# Substitutions in a minibinder against a plant proteasome beta subunit

The target is proteasome subunit beta from Viridiplantae.

Target sequence: MTKQHANWSPYDNNGGTCVAIAGSDYCVIAADTRMSTGYSILTRDYSKIHKLADKAVLSSSGFQADVKALQKVLTSRHLVYQHQHNKHMSCPAMAQLLSNTLYFKRFFPYYAFNVLGGLDENAQEPSPLLLPAQDAITPLSEPEAVDLVKTVFASATERDIYTGDKLEIMILKADGIKTEVMDLRKD

Starting binder sequence: GRRPIEIAGRTYTAEDIPDAPLMVRIRATRDEARALRRAHRRGDIRLMMLAPSRRGGFVAYVIPLPQ

Predicted structure:
Amino acid sequence: MTKQHANWSPYDNNGGTCVAIAGSDYCVIAADTRMSTGYSILTRDYSKIHKLADKAVLSSSGFQADVKALQKVLTSRHLVYQHQHNKHMSCPAMAQLLSNTLYFKRFFPYYAFNVLGGLDENAQEPSPLLLPAQDAITPLSEPEAVDLVKTVFASATERDIYTGDKLEIMILKADGIKTEVMDLRKD
Amino acid sequence: GRRPIEIAGRTYTAEDIPDAPLMVRIRATRDEARALRRAHRRGDIRLMMLAPSRRGGFVAYVIPLPQ
């Protein structure tokens, strides 16, 4: 006798892809808008990008219960900081908070894949967290970084059933934040 | 403030970040950036970010690890 319960997991992988690229004067954060459960699409227009502070943005994929729990911790700590200091937490400070929060649960981790991007404490230069696309030392212009992001997601949607529907791209610079949305494959 | 920090036998000038006391910012040459990436791969530091700087070279955000 083989019970079907032995093949299930208490974690639900809701899928999705998040990336970021930092240049000398910009940070690009991007994510698809597909949210899945099992092999089914739950929604096609779910934003994974969260503005945590005026110059700090988090994008997360993985188990949505853990993603939301992590966002709540970060938002709560940011609200306390804002009350005590009358200013937003900087992106480096948020990066340290994120790193410590993940480390605190290292033996029972959040099942979340996080990208944090933003500008330094003086709102002048990028201060994003690590990204695979940053392995190249040659700097990219902002248009080149946006084009690379589009290429990465087009390729990901071809190979990953959990990535698709729309691509949300957020571009952070000292003078403001710009958002672009484009279609991806819906199948 | 600014202070010297030794990572894997090399000295860097680290800038403290007022609201992130475990993390330092290092403005690095290309050779220093490559060395920081090697130190990260070895586990000597946690390299949070390495990107080009508007002022030339690179900026790195590093959490030094104990040991």
């Amino acid at each position: 006798m083989t019970k079907q319960h032995a093949n299930w997991s208490p974690y639900d992988n809701n899928g999705g892809t998040c990336v970021a690229i930092a240049g000398s004067d910009y940070c690009v954060i991007a994510a698809d808008t597909r949210m899945s459960t099992g092999y089914s699409i739950l929604t096609r227009d779910y934003s994974k990008i969260h503005k945590l502070a005026d110059k700090a943005v988090l994008s997360s994929s993985g188990f949505q219960a853990d993603v939301k729990a992590l966002q709540k911790v970060l938002t709560s700590r940011h609200l306390v900081y804002q009350h005590q200091h009358n200013k937003h937490m900087s992106c480096p400070a948020m990066a340290q908070l994120l790193s410590n929060t993940l480390y605190f649960k290292r033996f029972f981790p959040y099942y979340a894949f996080n990208v944090l991007g933003g500008l330094d404490e003086n709102a002048q230069e990028p201060s994003p967290l690590l990204l695979p696309a940053q392995d190249a030392i040659t700097p990219l212009s902002e248009p080149e970084a946006v084009d690379l992001v589009k290429t990465v997601f087009a390729s990901a949607t071809e190979r990953d059933i959990y990535t698709g529907d729309k691509l949300e791209i957020m571009i952070l610079k000292a003078d403001g934040i710009k958002t672009e949305v484009m279609d991806l494959r819906k199948d | 403030g600014r202070r010297p920090i030794e990572i894997a036998g090399r000295t860097y000038t680290a800038e403290d970040i007022p609201d992130a006391p475990l993390m330092v910012r290092i403005r690095a040459t290309r050779d220093e950036a490559r060395a920081l990436r090697r130190a990260h791969r070895r586990g000597d530091i946690r390299l949070m970010m390495l990107a080009p700087s508007r002022r030339g070279g690179f900026v790195a955000y590093v959490i030094p690890l104990p040991q």

Every structure and outcome here is a prediction, and none rests on a binding measurement.

## Design 1: Pro21His and Tyr61Leu

With Pro21His and Tyr61Leu, the binder greatly underperforms the starting design in silico. Tyr61 originally rests against target Pro92, while Pro21 only grazes target Gln96. The variant cannot be placed reliably, perhaps because it gives up both an aromatic surface and a rigid loop residue. The starting design remains the current lead.

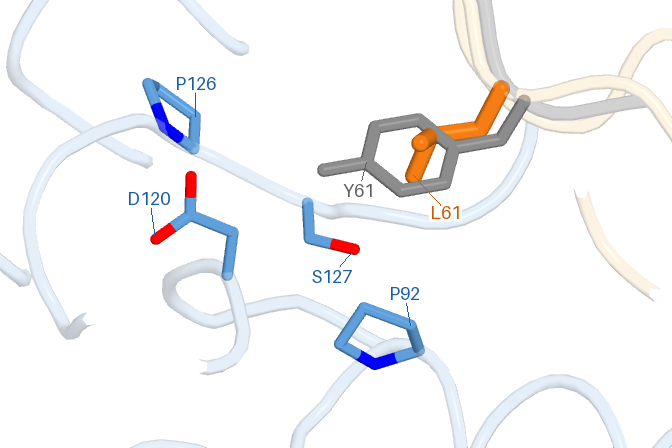
Tyr61Leu overlaid on the earlier pose, with the old side chain gray, the new one orange, and target residues including Pro92 and Asp120 blue. These views use one predicted model apiece and draw its polar contacts as dashes; some don't hold up in repeat predictions, and the text doesn't count them.

## Design 2: Arg37Ile and Pro52Glu

Arg37Ile with Pro52Glu leaves predicted binding about the same, and neither is kept. Arg37's salt bridge and hydrogen bond to target Asp135 disappear, as does Pro52's contact with target Pro139. New packing against the target helix at Pro92, Ala93 and Ala95 may compensate.

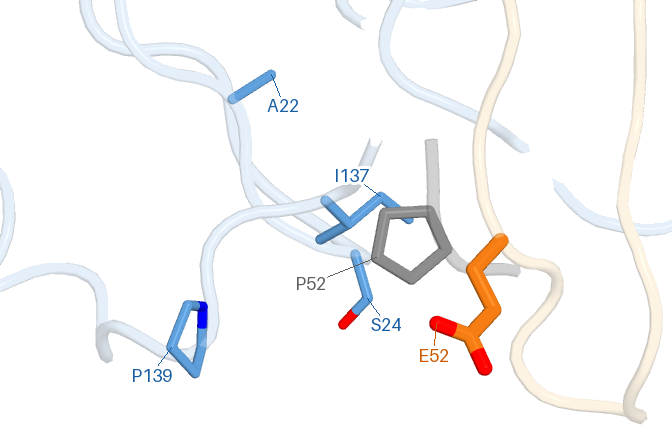
Pro52Glu with target Ser24, Ile137 and Pro139.

## Design 3: Asp19Val and Arg46Trp

Asp19Val and Arg46Trp are predicted to weaken binding. In the current lead, Asp19 hydrogen-bonds to target Tyr81 and Ser90, which valine's side chain cannot do. Arg46 lies at the edge of target Ser99 and Leu130, where tryptophan might fit poorly, although the variant's position is uncertain.

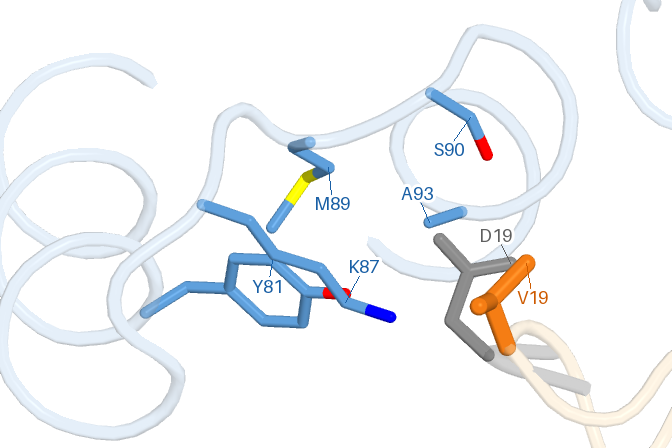
Asp19Val with target Tyr81, Ser90 and Ala93.

## Design 4: Arg25Glu and Arg37His

Arg25Glu and Arg37His make the design far less likely to bind, by the model. The two arginines form salt bridges with target Glu121 and Asp135, respectively. No dependable complex emerges without them, plausibly because glutamate reverses one charge and histidine largely removes the other.

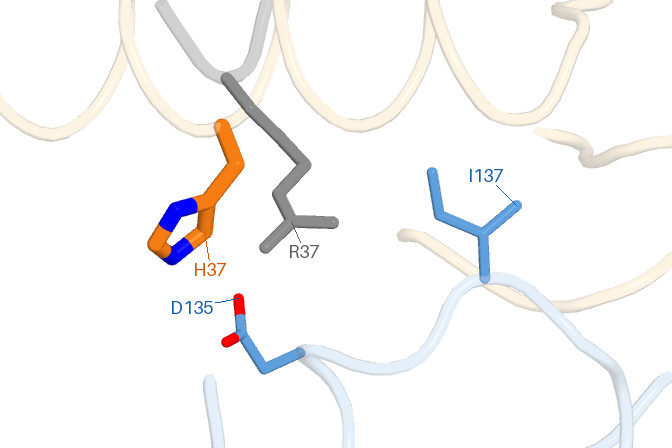
Arg37His overlaid on the earlier pose, with target Asp135 and Ile137.

## Design 5: Val24Leu and Val59Ile

The modelled interaction gets stronger with Val24Leu and Val59Ile, and both enter the current lead. Neither strand valine contacts the target consistently, nor does Leu24, and Ile59 merely brushes target Glu125 and Ser127. Elsewhere, binder Leu50 gains contact with target Ile137, while the links to target Tyr81 and the salt bridge to target Asp135 are lost. These contacts do not clearly explain the gain; the larger side chains may improve the binder's internal packing.

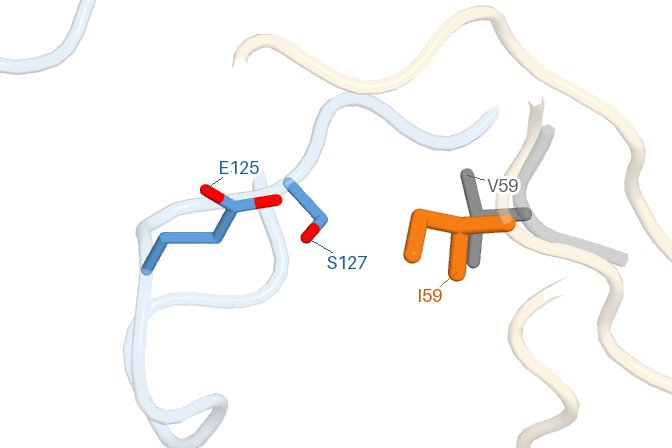
Val59Ile with target Glu125 and Ser127.

## Design 6: Ala20Leu and Arg37His

Combining Ala20Leu with Arg37His is predicted to weaken binding sharply, leaving no trustworthy placement. Ala20 sits against target Pro92 and Gln96, where leucine may lack room. Arg37 hydrogen-bonds to the target backbone at Gln134 and Asp135, which the shorter histidine may fail to reach.

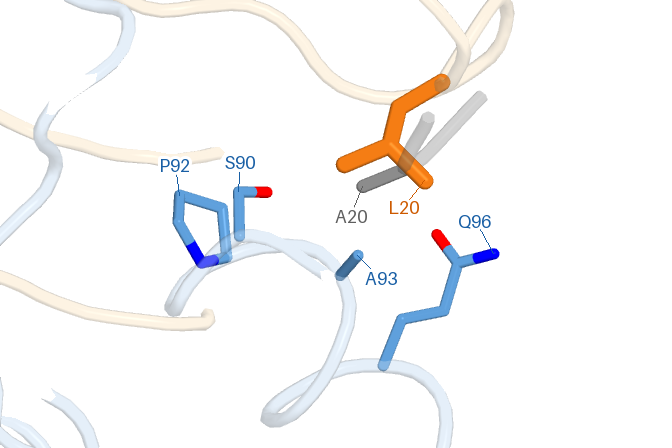
Ala20Leu with target Pro92, Ala93 and Gln96.

## Design 7: Ala20Tyr and Pro52Asn

The Ala20Tyr and Pro52Asn variant underperforms the current lead in silico by a wide margin, and its contacts are unresolved. A second setback with a bulky residue at binder position 20 suggests limited space beside the target helix. However, replacing Pro52, which lies against target Gly23, could also be responsible.

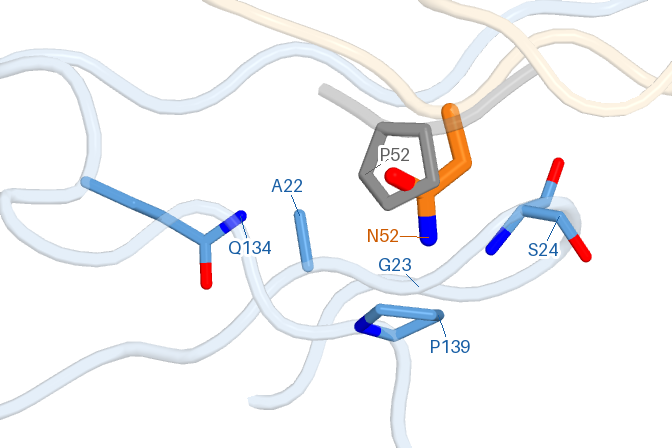
Pro52Asn overlaid on the earlier pose, with target Gly23, Ser24 and Pro139.

## Design 8: Ile17Ala and Arg37Leu

With Ile17Ala and Arg37Leu, the modelled interaction gets weaker. Alanine loses Ile17's packing against target Pro92, and Leu37 only skims target Gln134 and Asp135, without arginine's hydrogen bonds. Since isoleucine at position 37 is tolerated in design 2, suspicion falls on Ile17Ala, though it is not tested alone.

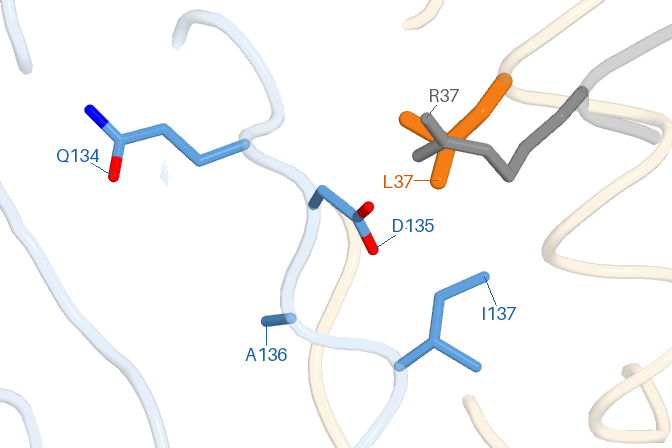
Arg37Leu with target Gln134, Asp135 and Ile137.

## Design 9: Met23Glu and Arg54His

By the model, Met23Glu with Arg54His is much less likely to bind than the current lead. Met23 covers target Pro92, Ala95 and Gln96, and Arg54 leans on target Glu125. The variant finds no convincing position. Burying glutamate on a largely nonpolar patch is probably costly, and histidine may suit the acidic neighbour less well.

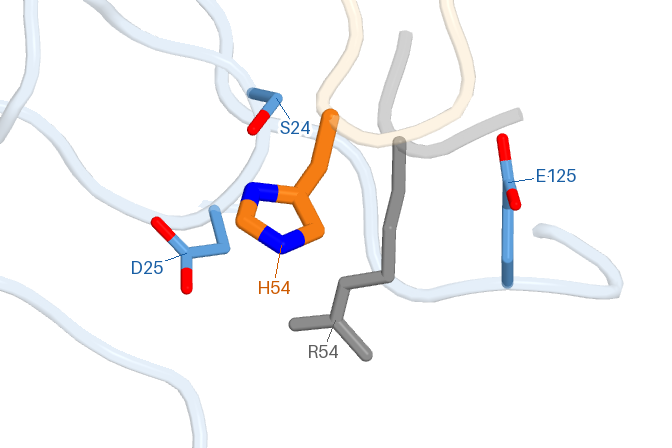
Arg54His overlaid on the earlier pose, with target Ser24, Asp25 and Glu125.

## Design 10: Leu22Phe and Arg46Lys

Leu22Phe together with Arg46Lys underperforms in silico. Phe22 still touches target Gln96 but loses the hydrogen bond that Leu22's backbone makes to it, and binder Leu50 leaves target Ile137. Lys46 preserves arginine's hydrogen bond to target Ser99, so a disturbed loop around position 22 seems the likelier cause.

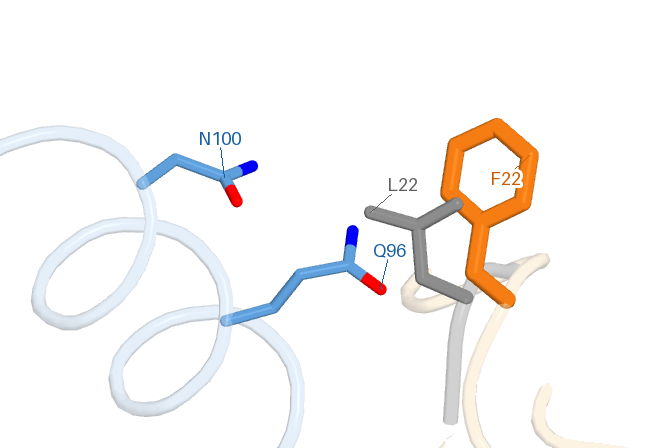
Leu22Phe with target Gln96 and Asn100.

## Design 11: Leu50Arg and Phe58Ile

Leu50Arg and Phe58Ile make the modelled interaction much weaker, with no reliable bound arrangement. Both original residues pack against target Ile137. Adding a charge while removing an aromatic ring probably breaks up this hydrophobic cluster.

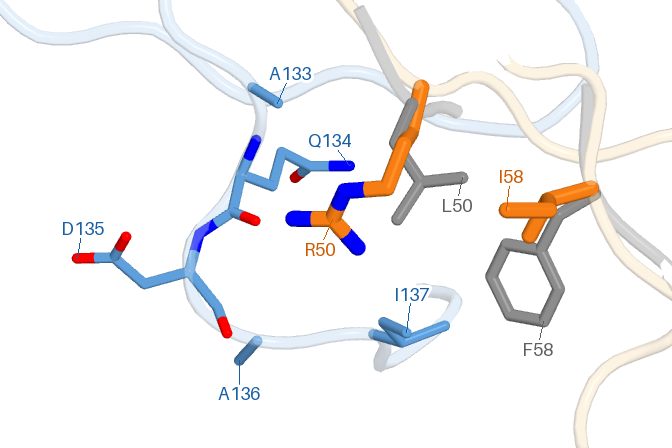
Leu50Arg and Phe58Ile overlaid on the earlier pose, with target Ala133 through Ile137.

## Design 12: Asp19Pro and Arg46Lys

Asp19Pro plus Arg46Lys is predicted to weaken binding greatly, and the complex becomes uncertain. Asp19 hydrogen-bonds to target Ser90 and touches target Ala93; proline removes the carboxylate and constrains the loop. That is the more plausible culprit, since Lys46 retains the bond to target Ser99 in design 10.

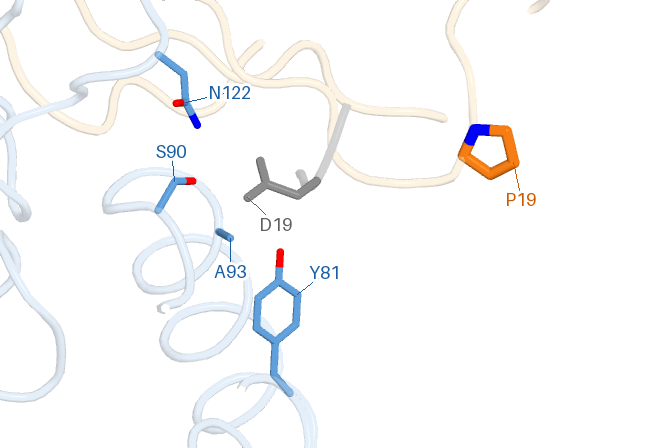
Asp19Pro overlaid on the earlier pose, with target Tyr81, Ser90 and Ala93.

## Design 13: Arg25Glu and Arg55Phe

Carrying Arg25Glu and Arg55Phe, the binder badly underperforms in silico and cannot be positioned with confidence. In the current lead, Arg25 pairs with target Asp120 and Arg55 with target Glu125. Neither replacement can form these salt bridges, again suggesting that this acidic stretch favors positive partners.

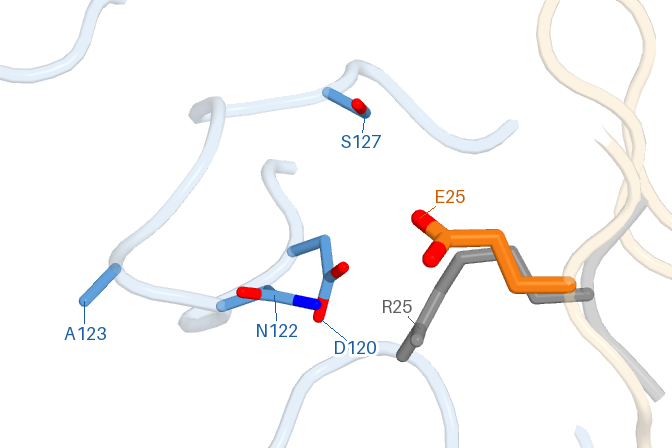
Arg25Glu with target Asp120, Asn122 and Ala123.

## Design 14: Arg46Ile and Leu50Met

Arg46Ile and Leu50Met leave the design less likely to bind, by the model. Ile46 loses the hydrogen bond to target Ser99. Met50 trades packing on target Ile137 for glancing contact with target Leu130, Ala133 and Gln134. Restored polar links to target Tyr81 and Asp135 apparently do not make up the difference.

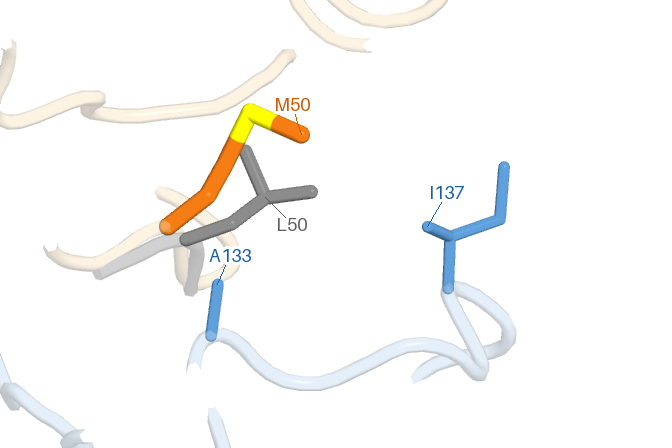
Leu50Met with target Ala133 and Ile137.

## Design 15: Arg37Lys and Leu47Phe

Arg37Lys and Leu47Phe are predicted to strengthen binding, and both join the current lead. Lys37 exchanges arginine's hydrogen bonds to the target backbone for a salt bridge with target Asp135. Whereas Leu47 touches target Ala133, Phe47 reaches target Ala95, Ser99 and Leu131, plausibly filling space between helix and strand. Binder Arg46 also gains contacts with target Asn100 and Tyr103. Either substitution could drive the improvement.

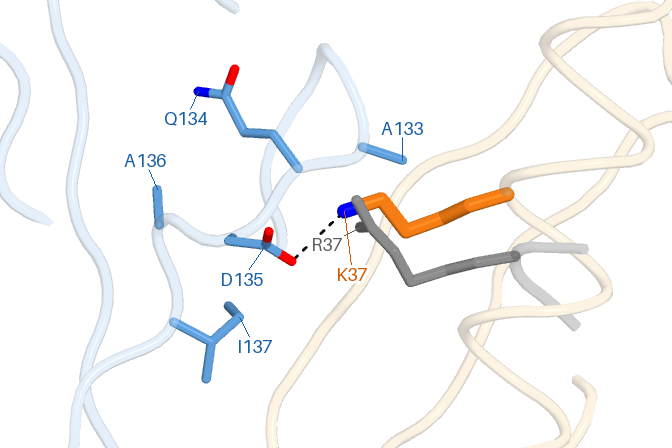
Arg37Lys with target Gln134, Asp135 and Ile137.

## Design 16: Arg2Asp and Leu22Lys

The modelled interaction weakens with Arg2Asp and Leu22Lys. Lys22 keeps leucine's backbone hydrogen bond and packing with target Gln96. Arg2's faint contact with target Gln124 vanishes, as does binder Lys37's packing on target Gln134. These small changes explain little, though aspartate may be unfavorable near the target's acidic loop.

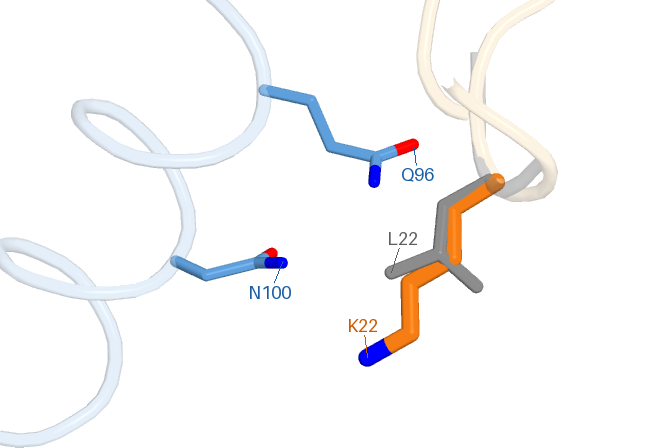
Leu22Lys with target Gln96 and Asn100.

## Design 17: Leu50Phe and Arg54Glu

The design with Leu50Phe and Arg54Glu outperforms the current lead in silico and replaces it. Phe50 keeps leucine's contact with target Ala133, adds target Gln134, and forms a backbone-to-backbone hydrogen bond with target Leu130, as paired strands do. Binder Phe58 and Leu65 gain packing on target Gln134 and Tyr103, respectively.

Glu54 retains a backbone hydrogen bond to target Glu125 but brings like charges together, and binder Ser53 loses its bond to that residue. The gains around Phe50 may outweigh a cost here, but the two substitutions are not separated.

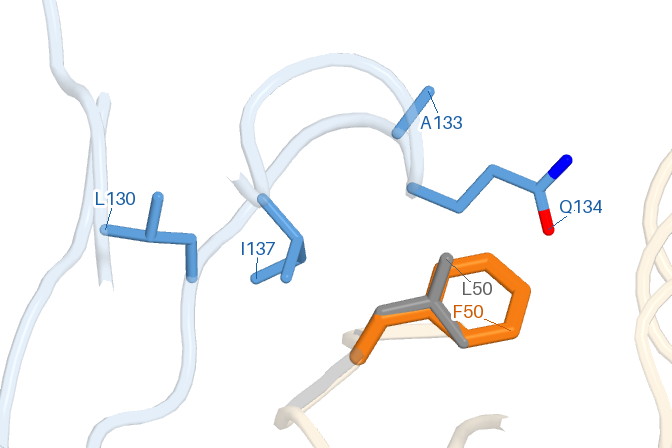
Leu50Phe with target Leu130, Ala133, Gln134 and Ile137.

## The resulting binder

Design 17 is the best overall and far outperforms the start in silico, with a confidently predicted interface. It carries Val24Leu, Arg37Lys, Leu47Phe, Leu50Phe, Arg54Glu and Val59Ile.

Final sequence: GRRPIEIAGRTYTAEDIPDAPLMLRIRATRDEARALKRAHRRGDIRFMMFAPSERGGFIAYVIPLPQ

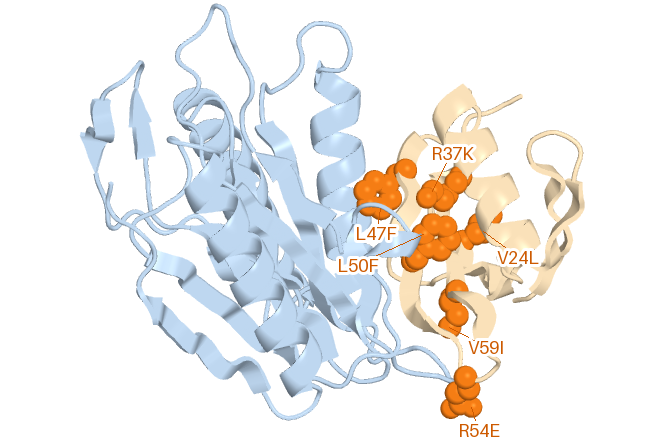
The final complex, with the target pale blue, the binder pale orange and the substituted side chains as orange spheres.

## What this target wants from a binder

Because the substitutions come in pairs, individual preferences are inferences. Along the target helix from Pro92 to Tyr103, the predictions favor hydrophobic binder residues at 17 and 23, a small one at 20, an aromatic at 61 and a hydrogen-bond donor such as arginine at 46. Binder Asp19 and the Leu22 backbone add hydrogen bonds to target Ser90 and Gln96.

Across target Leu129 to Ile137, they favor large nonpolar side chains: the binder's Phe47, Met49, Phe50 and Phe58. Facing target Asp120 and Glu125, they favor arginines at binder positions 25 and 27, although glutamate is accommodated at 54.

The predictions argue against bulk at binder position 20, charge at 23 or 50, an acid at 25, loss of the polar side chain at 19, and smaller side chains at 17, 58 or 61.